# Nanobody design against PqqD

The target was PqqD from Pseudomonadota, a peptide chaperone in pyrroloquinoline quinone biosynthesis. The modelled site lay along one of its strands and the neighbouring helices.

Target sequence: MDNESSAPDQPTLHRAFHVNSHYRLQWEEAQQCHVLLYPEGMVRLSATATEILQRCLEPVTLSALVTRLCAAFADAPADVIAQDVEEFVADALQQGWLVDAG

Starting nanobody (VHH), 119 residues: QVKLQESGGGLVQPGGSLRLSCASSVPLSSMNLFGWYRQAPGKQRELVAGINSGGGTNYADSVKGRFTISRDDAKNTVFLQMNSLTTEDTAVYYCNAELFLRWGVRVYWGQGTQVTVSS

In silico complex, binder last:
């Protein structure tokens, strides 16, 4: 029995979200990667997380986000991109990196 | 809230020894990697030593054979034993912890402790 109730919230295709203003997405030259910077520290981001979060600076729905990433990464299988984006967004909402736009 | 508190820094003569401690407010097992970094005036912060949850260690070439990183999970403390110190080891030493996430690495730093090696 797979119980997803203890996992991060599952985003819906129609709800919009954006990067939480508590964080600032920026390039860190010393780290050679993008980070989410906040008053208490930072998160060094993977390349995948960076690509997704850069497209979430303005409100976006899950479906629009997946469509844009599939277009940008046409060489990757679309179903793999969709699964990664869905899992990332759920985790990011749980951790507060992303918030509902309303 | 994860907090790292360094101690054990101070003034020591060349050839001397110091032991640095880094107390963690959380179990060491809740992190993937601990490390010591140092920053001398006018230089970039550099890795000195790291230790993973399995006890595997790595060292900067400049400290191999002289420094030993270790961890005591029961005390929530990471150590850096520094032997055969030279003036080039003078720096602020920082404890670092990393938590590996699926999508990134959450990084924690201590406030640093000064080590001064002078005759």

Numbering runs sequentially along each chain and follows no antibody scheme. Every structure and binding outcome here was computed, and none was measured.

The starting binder made its contacts through CDR3. The backbone of binder residues W103, V105 and V107 hydrogen-bonded to the backbone of target S46, R44 and M42, respectively. Binder E98 and R102 formed salt bridges with target R44 and E87. Each round applied replacements to the parent sequence, meaning the best design up to that point. All replacements were in the binder, and in CDR3 unless noted.

## Round 1: G104I/R106T

With G104I/R106T, the binder ranked far below the parent sequence in predicted binding. G104 had only grazed target R44, L45 and S46, while R106 had hydrogen-bonded to target Y38 and rested against V43. The variant could not be placed reliably. Branched isoleucine may have crowded the space beside the target strand, although the threonine could also have contributed.

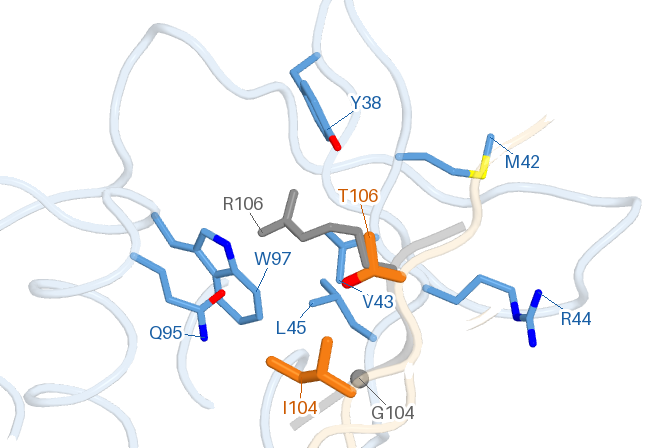
G104I/R106T laid onto the parent's pose near target V43, R44 and L45, with old side chains gray, new ones orange and target residues blue. Only one of the repeated predictions is pictured each time, with dashes for its possible hydrogen bonds; the text goes by what most predictions agree on, which may be fewer bonds.

## Round 2: L101F/V107H

L101F/V107H likely made the nanobody a far looser binder than the parent sequence. L101 had touched target W97, and V107 had paired with the target M42 backbone while leaning on R44. No dependable binding mode emerged. Both replacements put rigid rings in place of aliphatic side chains, and either might have fitted poorly.

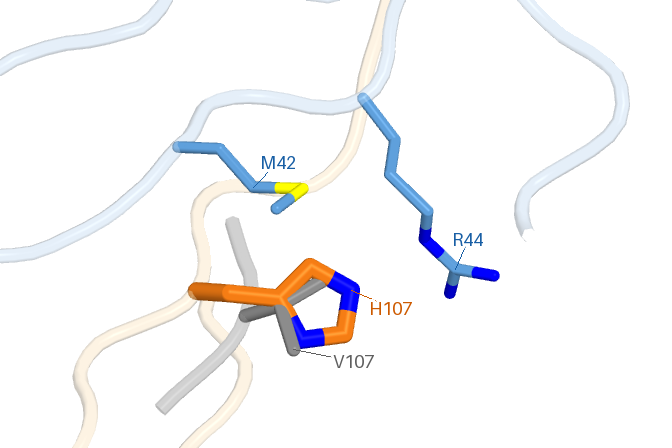
V107H beside target M42 and R44.

## Round 3: W103Y/G104F

Once W103Y/G104F was introduced, predicted binding became much weaker. W103 had lain against target T48, E87, F88, D91 and W97 and hydrogen-bonded to D91. The variant's position on the target was uncertain. As in round 1, a bulky residue at 104 was a plausible obstacle, so this result said little about tyrosine at 103 alone.

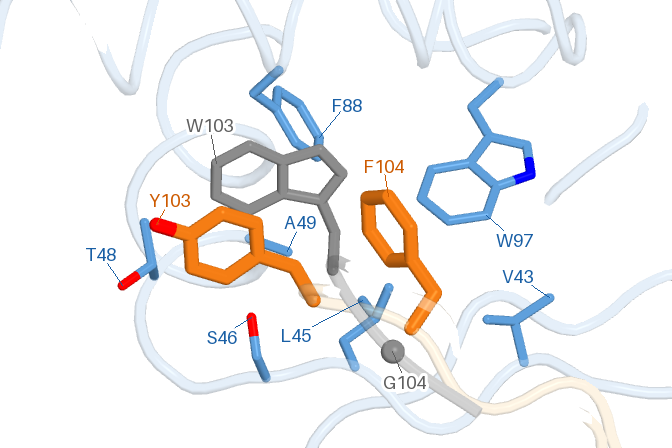
W103Y/G104F laid onto the parent's pose near target L45, S46, F88 and W97.

## Round 4: G104A/V105T

Versus the parent sequence, G104A/V105T was predicted to bind better, and it became the new parent. Where glycine had made only glancing contact, A104 nestled against target L45 and W97. T105, similar in shape to valine, kept both the backbone bond and the packing with target R44. Elsewhere, binder R106 gained a hydrogen bond to target Y23, and R102 stopped packing against target E87.

A methyl group may have filled a small hydrophobic gap that could not take isoleucine or phenylalanine. Alanine also restricts the backbone more than glycine does. Its effect was not separated from that of V105T.

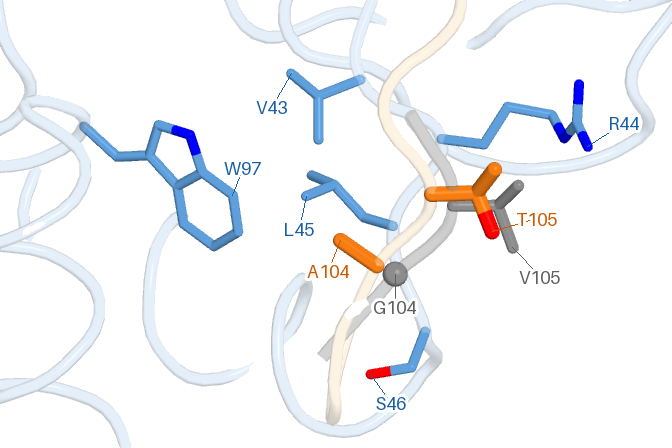
G104A/V105T beside target R44, L45 and W97.

## Round 5: E98T/V107S

Adding E98T/V107S would probably have compromised binding, so the parent sequence was kept. T98 made no lasting contact, which cost the salt bridge to target R44. S107 kept the backbone pairing with target M42 and added hydrogen bonds involving M42 and Y38, but lost valine's packing against M42 and R44.

Binder Y108 newly touched target Y38, and W109 paired with the target E40 backbone, while T105 lost its packing with R44. The added contacts apparently did not make up for the lost charge pairing and nonpolar cover around R44.

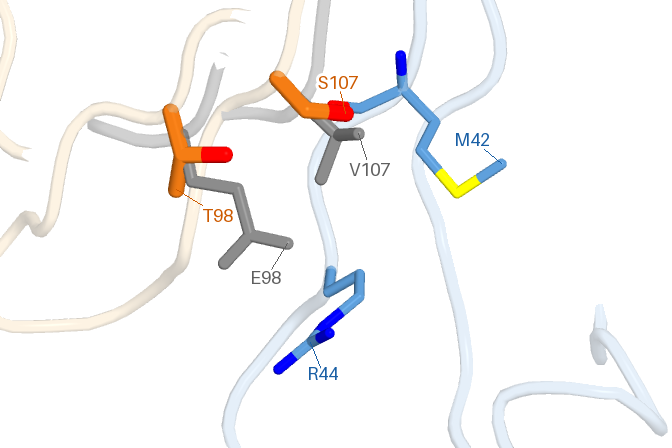
E98T/V107S beside target M42 and R44.

## Round 6: E98F/R106F

For E98F/R106F, the prediction was much looser binding than for the parent sequence. E98 had paired with target R44, and R106 had hydrogen-bonded to target Y23 and Q95 while touching V43. Phenylalanine side chains can supply neither salt bridges nor these hydrogen bonds. No trustworthy complex was obtained, so the responsible replacement stayed unclear.

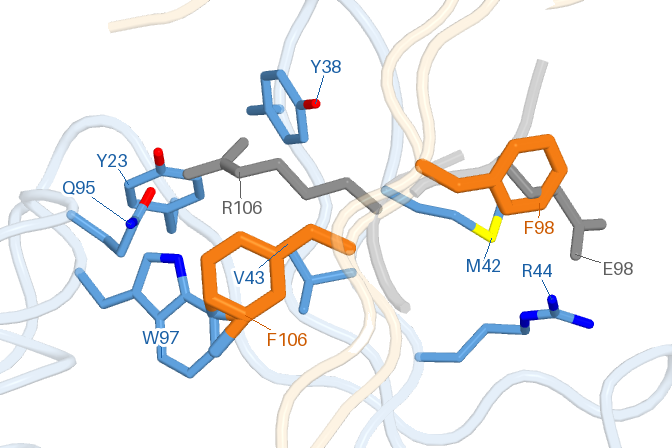
E98F/R106F near target Y23, V43, R44 and Q95.

## Round 7: G56R/F100Y/W103F/R106P

With G56R/F100Y/W103F/R106P, the binder ranked above the parent sequence in predicted binding, and all four replacements were carried forward. Positions 56, in CDR2, and 100 had no persistent target contact before or after.

F103 kept the backbone bonds to target S46 and the packing with T48 and F88, but touched D84 and E87 in place of D91. P106 gave up arginine's hydrogen bonds to target Y23 and Q95 and lay against V43 and W97. Binder R102 gained a salt bridge to target D84, while A104 lost contact with L45.

The smaller ring at 103 may have settled better against the helices, and proline may have stiffened the loop while covering a hydrophobic patch. No single replacement could be credited.

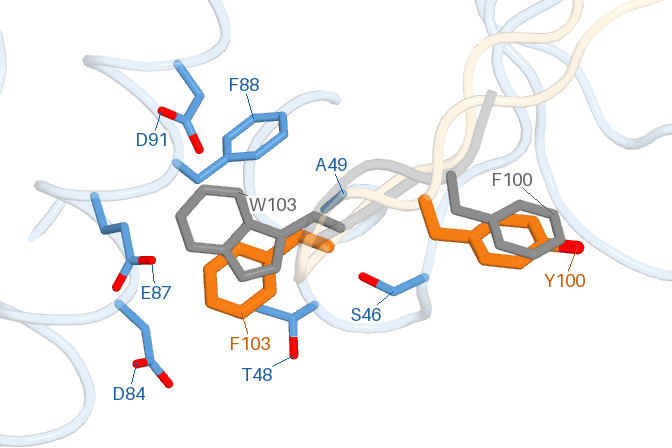
F100Y/W103F with target T48, D84, E87, F88 and D91.

## Round 8: F103I/P106V

F103I/P106V likely made binding far looser than in the parent sequence. F103 had sat among target T48, D84, E87 and F88, and P106 against target V43 and W97. The variant found no convincing placement. Both new residues were hydrophobic, which suggested that the flat ring at 103, the backbone restraint at 106, or both mattered beyond hydrophobicity.

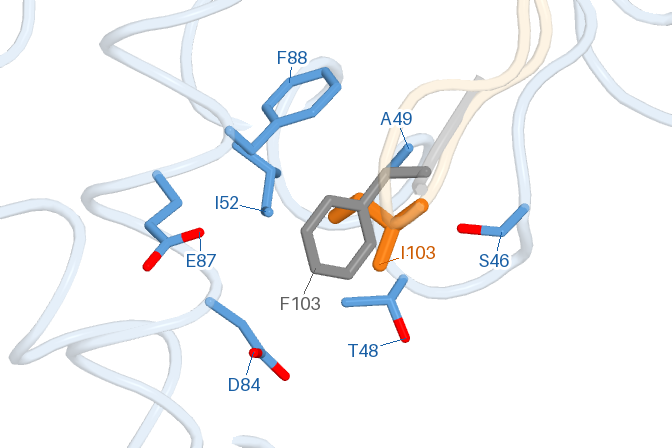
F103I among target T48, D84, E87 and F88.

## Round 9: N58T/L101M

Once N58T/L101M was introduced, the nanobody became a tighter binder in the prediction, and this variant became the parent sequence. Position 58, in CDR2, stayed out of steady contact with the target. L101 had touched only target W97, whereas M101 also reached D91 and Q95. Methionine's long, flexible, unbranched chain probably followed this surface more closely, although an indirect effect of N58T could not be excluded.

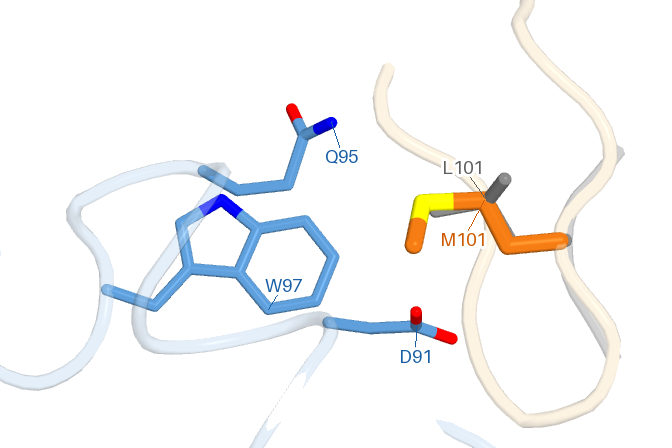
L101M beside target D91, Q95 and W97.

## Round 10: M101L/P106R

Versus the parent sequence, M101L/P106R was predicted to bind far worse. Both replacements restored starting residues. L101 kept target W97 but lost D91 and Q95. R106 still touched target V43 and W97 and added hydrogen bonds to Y38 and Q95, and binder A104 regained target L45.

These gains did not rescue the design. Losing methionine's reach and proline's rigidity may have outweighed them, a reading consistent with rounds 7 and 9.

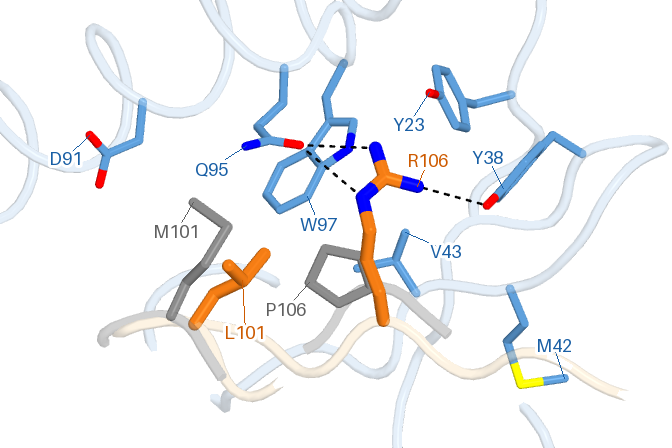
M101L/P106R near target Y38, V43, D91, Q95 and W97.

## Round 11: E98G/R102H/F103V/T105S

Making E98G/R102H/F103V/T105S would probably have compromised binding severely. The replacements removed the acid facing target R44, the arginine bridging target D84 and E87, the ring beside target F88, and a methyl group next to R44. The variant had no well-defined binding mode, and too much had changed to single out a cause.

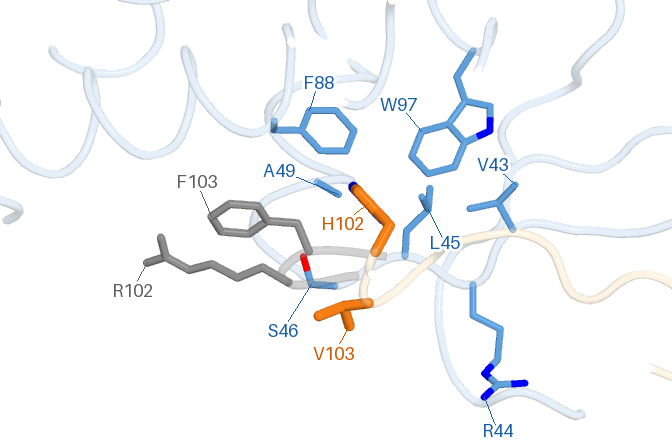
R102H/F103V laid onto the parent's pose near target S46, A49, F88 and W97.

## Round 12: L99D/T105S/V107S/Y108M

For L99D/T105S/V107S/Y108M, much looser binding was predicted, and the complex could not be modelled reliably. L99 had made no stable target contact, and Y108 had just brushed target Y38, E40 and Q95. T105 and V107 had both pressed against target R44, so two serines may have left too little nonpolar surface there. A new charge at 99 might also have disturbed the loop itself.

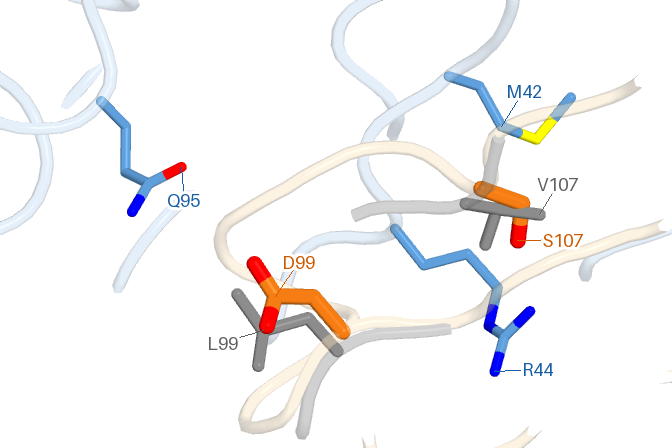
L99D/V107S laid onto the parent's pose near target M42, R44 and Q95.

## Round 13: E98D/Y108T

With E98D/Y108T, the binder ranked far below the parent sequence in predicted binding, and its placement was unresolved. Aspartate kept the negative charge but, being one methylene shorter, may not have reached target R44. Alternatively, Y108 may have supported the loop in ways that its slight target contacts did not reveal.

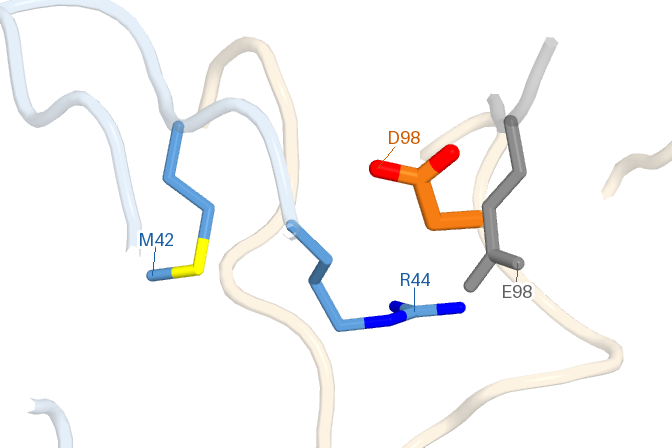
E98D laid onto the parent's pose beside target M42 and R44.

## Round 14: V107L/Y108P

V107L/Y108P likely made the nanobody a far looser binder, with no credible bound arrangement. V107 had paired with the target M42 backbone and fitted against M42 and R44. Leucine is larger and favors strand geometry less than valine, and a proline directly after it could have distorted this stretch of backbone.

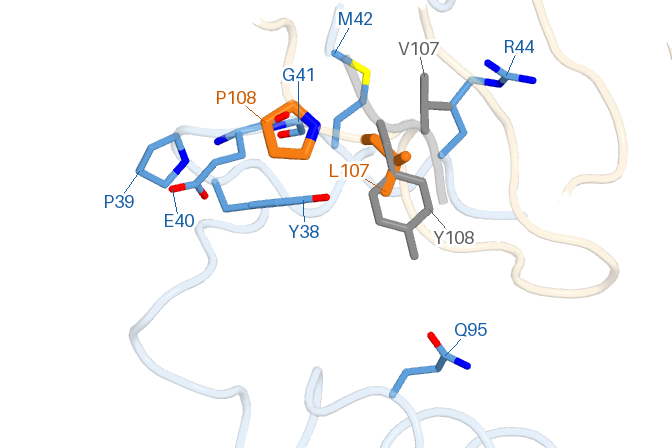
V107L/Y108P laid onto the parent's pose near target Y38, E40, M42 and R44.

## Round 15: R102G/F103S/T105V/V107D

Once R102G/F103S/T105V/V107D was introduced, predicted binding became much weaker, and no reliable complex was found. The variant lacked the side chains that had bridged target D84 and E87 and covered target F88, and it put a charge where V107 had lain against target M42. Valine at 105 had been compatible with the starting interface, making it the least likely cause.

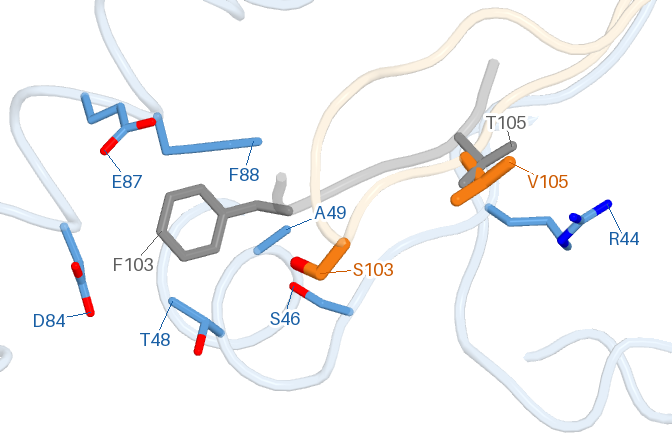
F103S/T105V laid onto the parent's pose near target R44, S46, E87 and F88.

## Round 16: T105F/Y108P

Versus the parent sequence, T105F/Y108P was predicted to bind far worse, and its position on the target remained uncertain. A large ring replaced the compact threonine that had lain against target R44 and may have hindered backbone pairing. Y108P was shared with round 14, so the proline could also have explained both results.

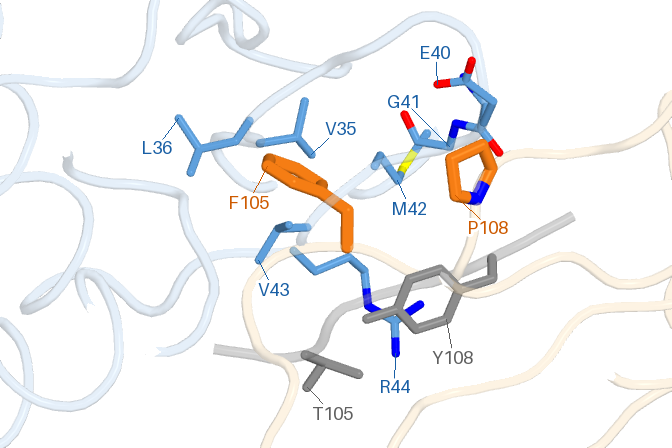
T105F/Y108P laid onto the parent's pose along target E40, M42, V43 and R44.

## Round 17: L99I/F103N/T105A/P106L

Adding L99I/F103N/T105A/P106L would probably have compromised binding severely, and the parent sequence was kept. I99, like leucine, made no steady target contact. A105 retained the contacts with target R44, and L106 those with target V43 and W97.

N103 kept the backbone bonds to target S46, added a side-chain hydrogen bond to it and still touched F88, but lost T48, D84 and E87. Binder R102 also lost its salt bridge to target D84. Reduced coverage of the helices, perhaps with a more flexible loop, offered a plausible explanation.

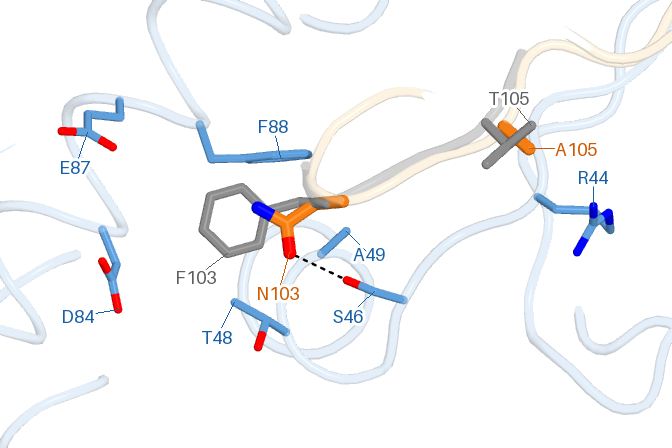
F103N/T105A near target R44, S46, T48, D84, E87 and F88.

## Final design

The best design came from round 9 and carried G56R/N58T/F100Y/L101M/W103F/G104A/V105T/R106P. It ranked far above the starting nanobody in predicted binding, although its modelled interface was only moderately confident.

Final sequence: QVKLQESGGGLVQPGGSLRLSCASSVPLSSMNLFGWYRQAPGKQRELVAGINSGGRTTYADSVKGRFTISRDDAKNTVFLQMNSLTTEDTAVYYCNAELYMRFATPVYWGQGTQVTVSS

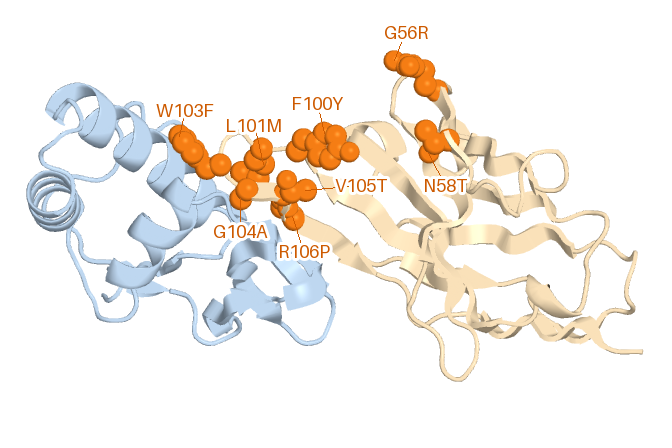
The whole final complex, with the target pale blue, the binder pale orange and side chains that differ from the start as orange spheres.

## What the target wants from a binder

The predictions favored a CDR3 whose backbone at 103, 105 and 107 paired with target S46, R44 and M42. Around that pairing, they favored glutamate at binder position 98 for target R44, and arginine at 102 for target D84 and E87. Phenylalanine at 103 covered target T48 and F88, and methionine at 101 reached across target D91, Q95 and W97.

Along the strand, compact side chains were preferred: alanine at 104 against target W97, threonine at 105 against R44, proline at 106 against V43 and W97, and valine at 107 against M42 and R44.

The predictions disfavored designs with bulk at 104 or 105, a nonaromatic residue at 103, a polar residue at 107, or any tested replacement of E98, R102 or Y108. Extra hydrogen bonds did not compensate where packing or salt bridges were lost. Every round changed several residues, so these preferences remained inferences from combinations.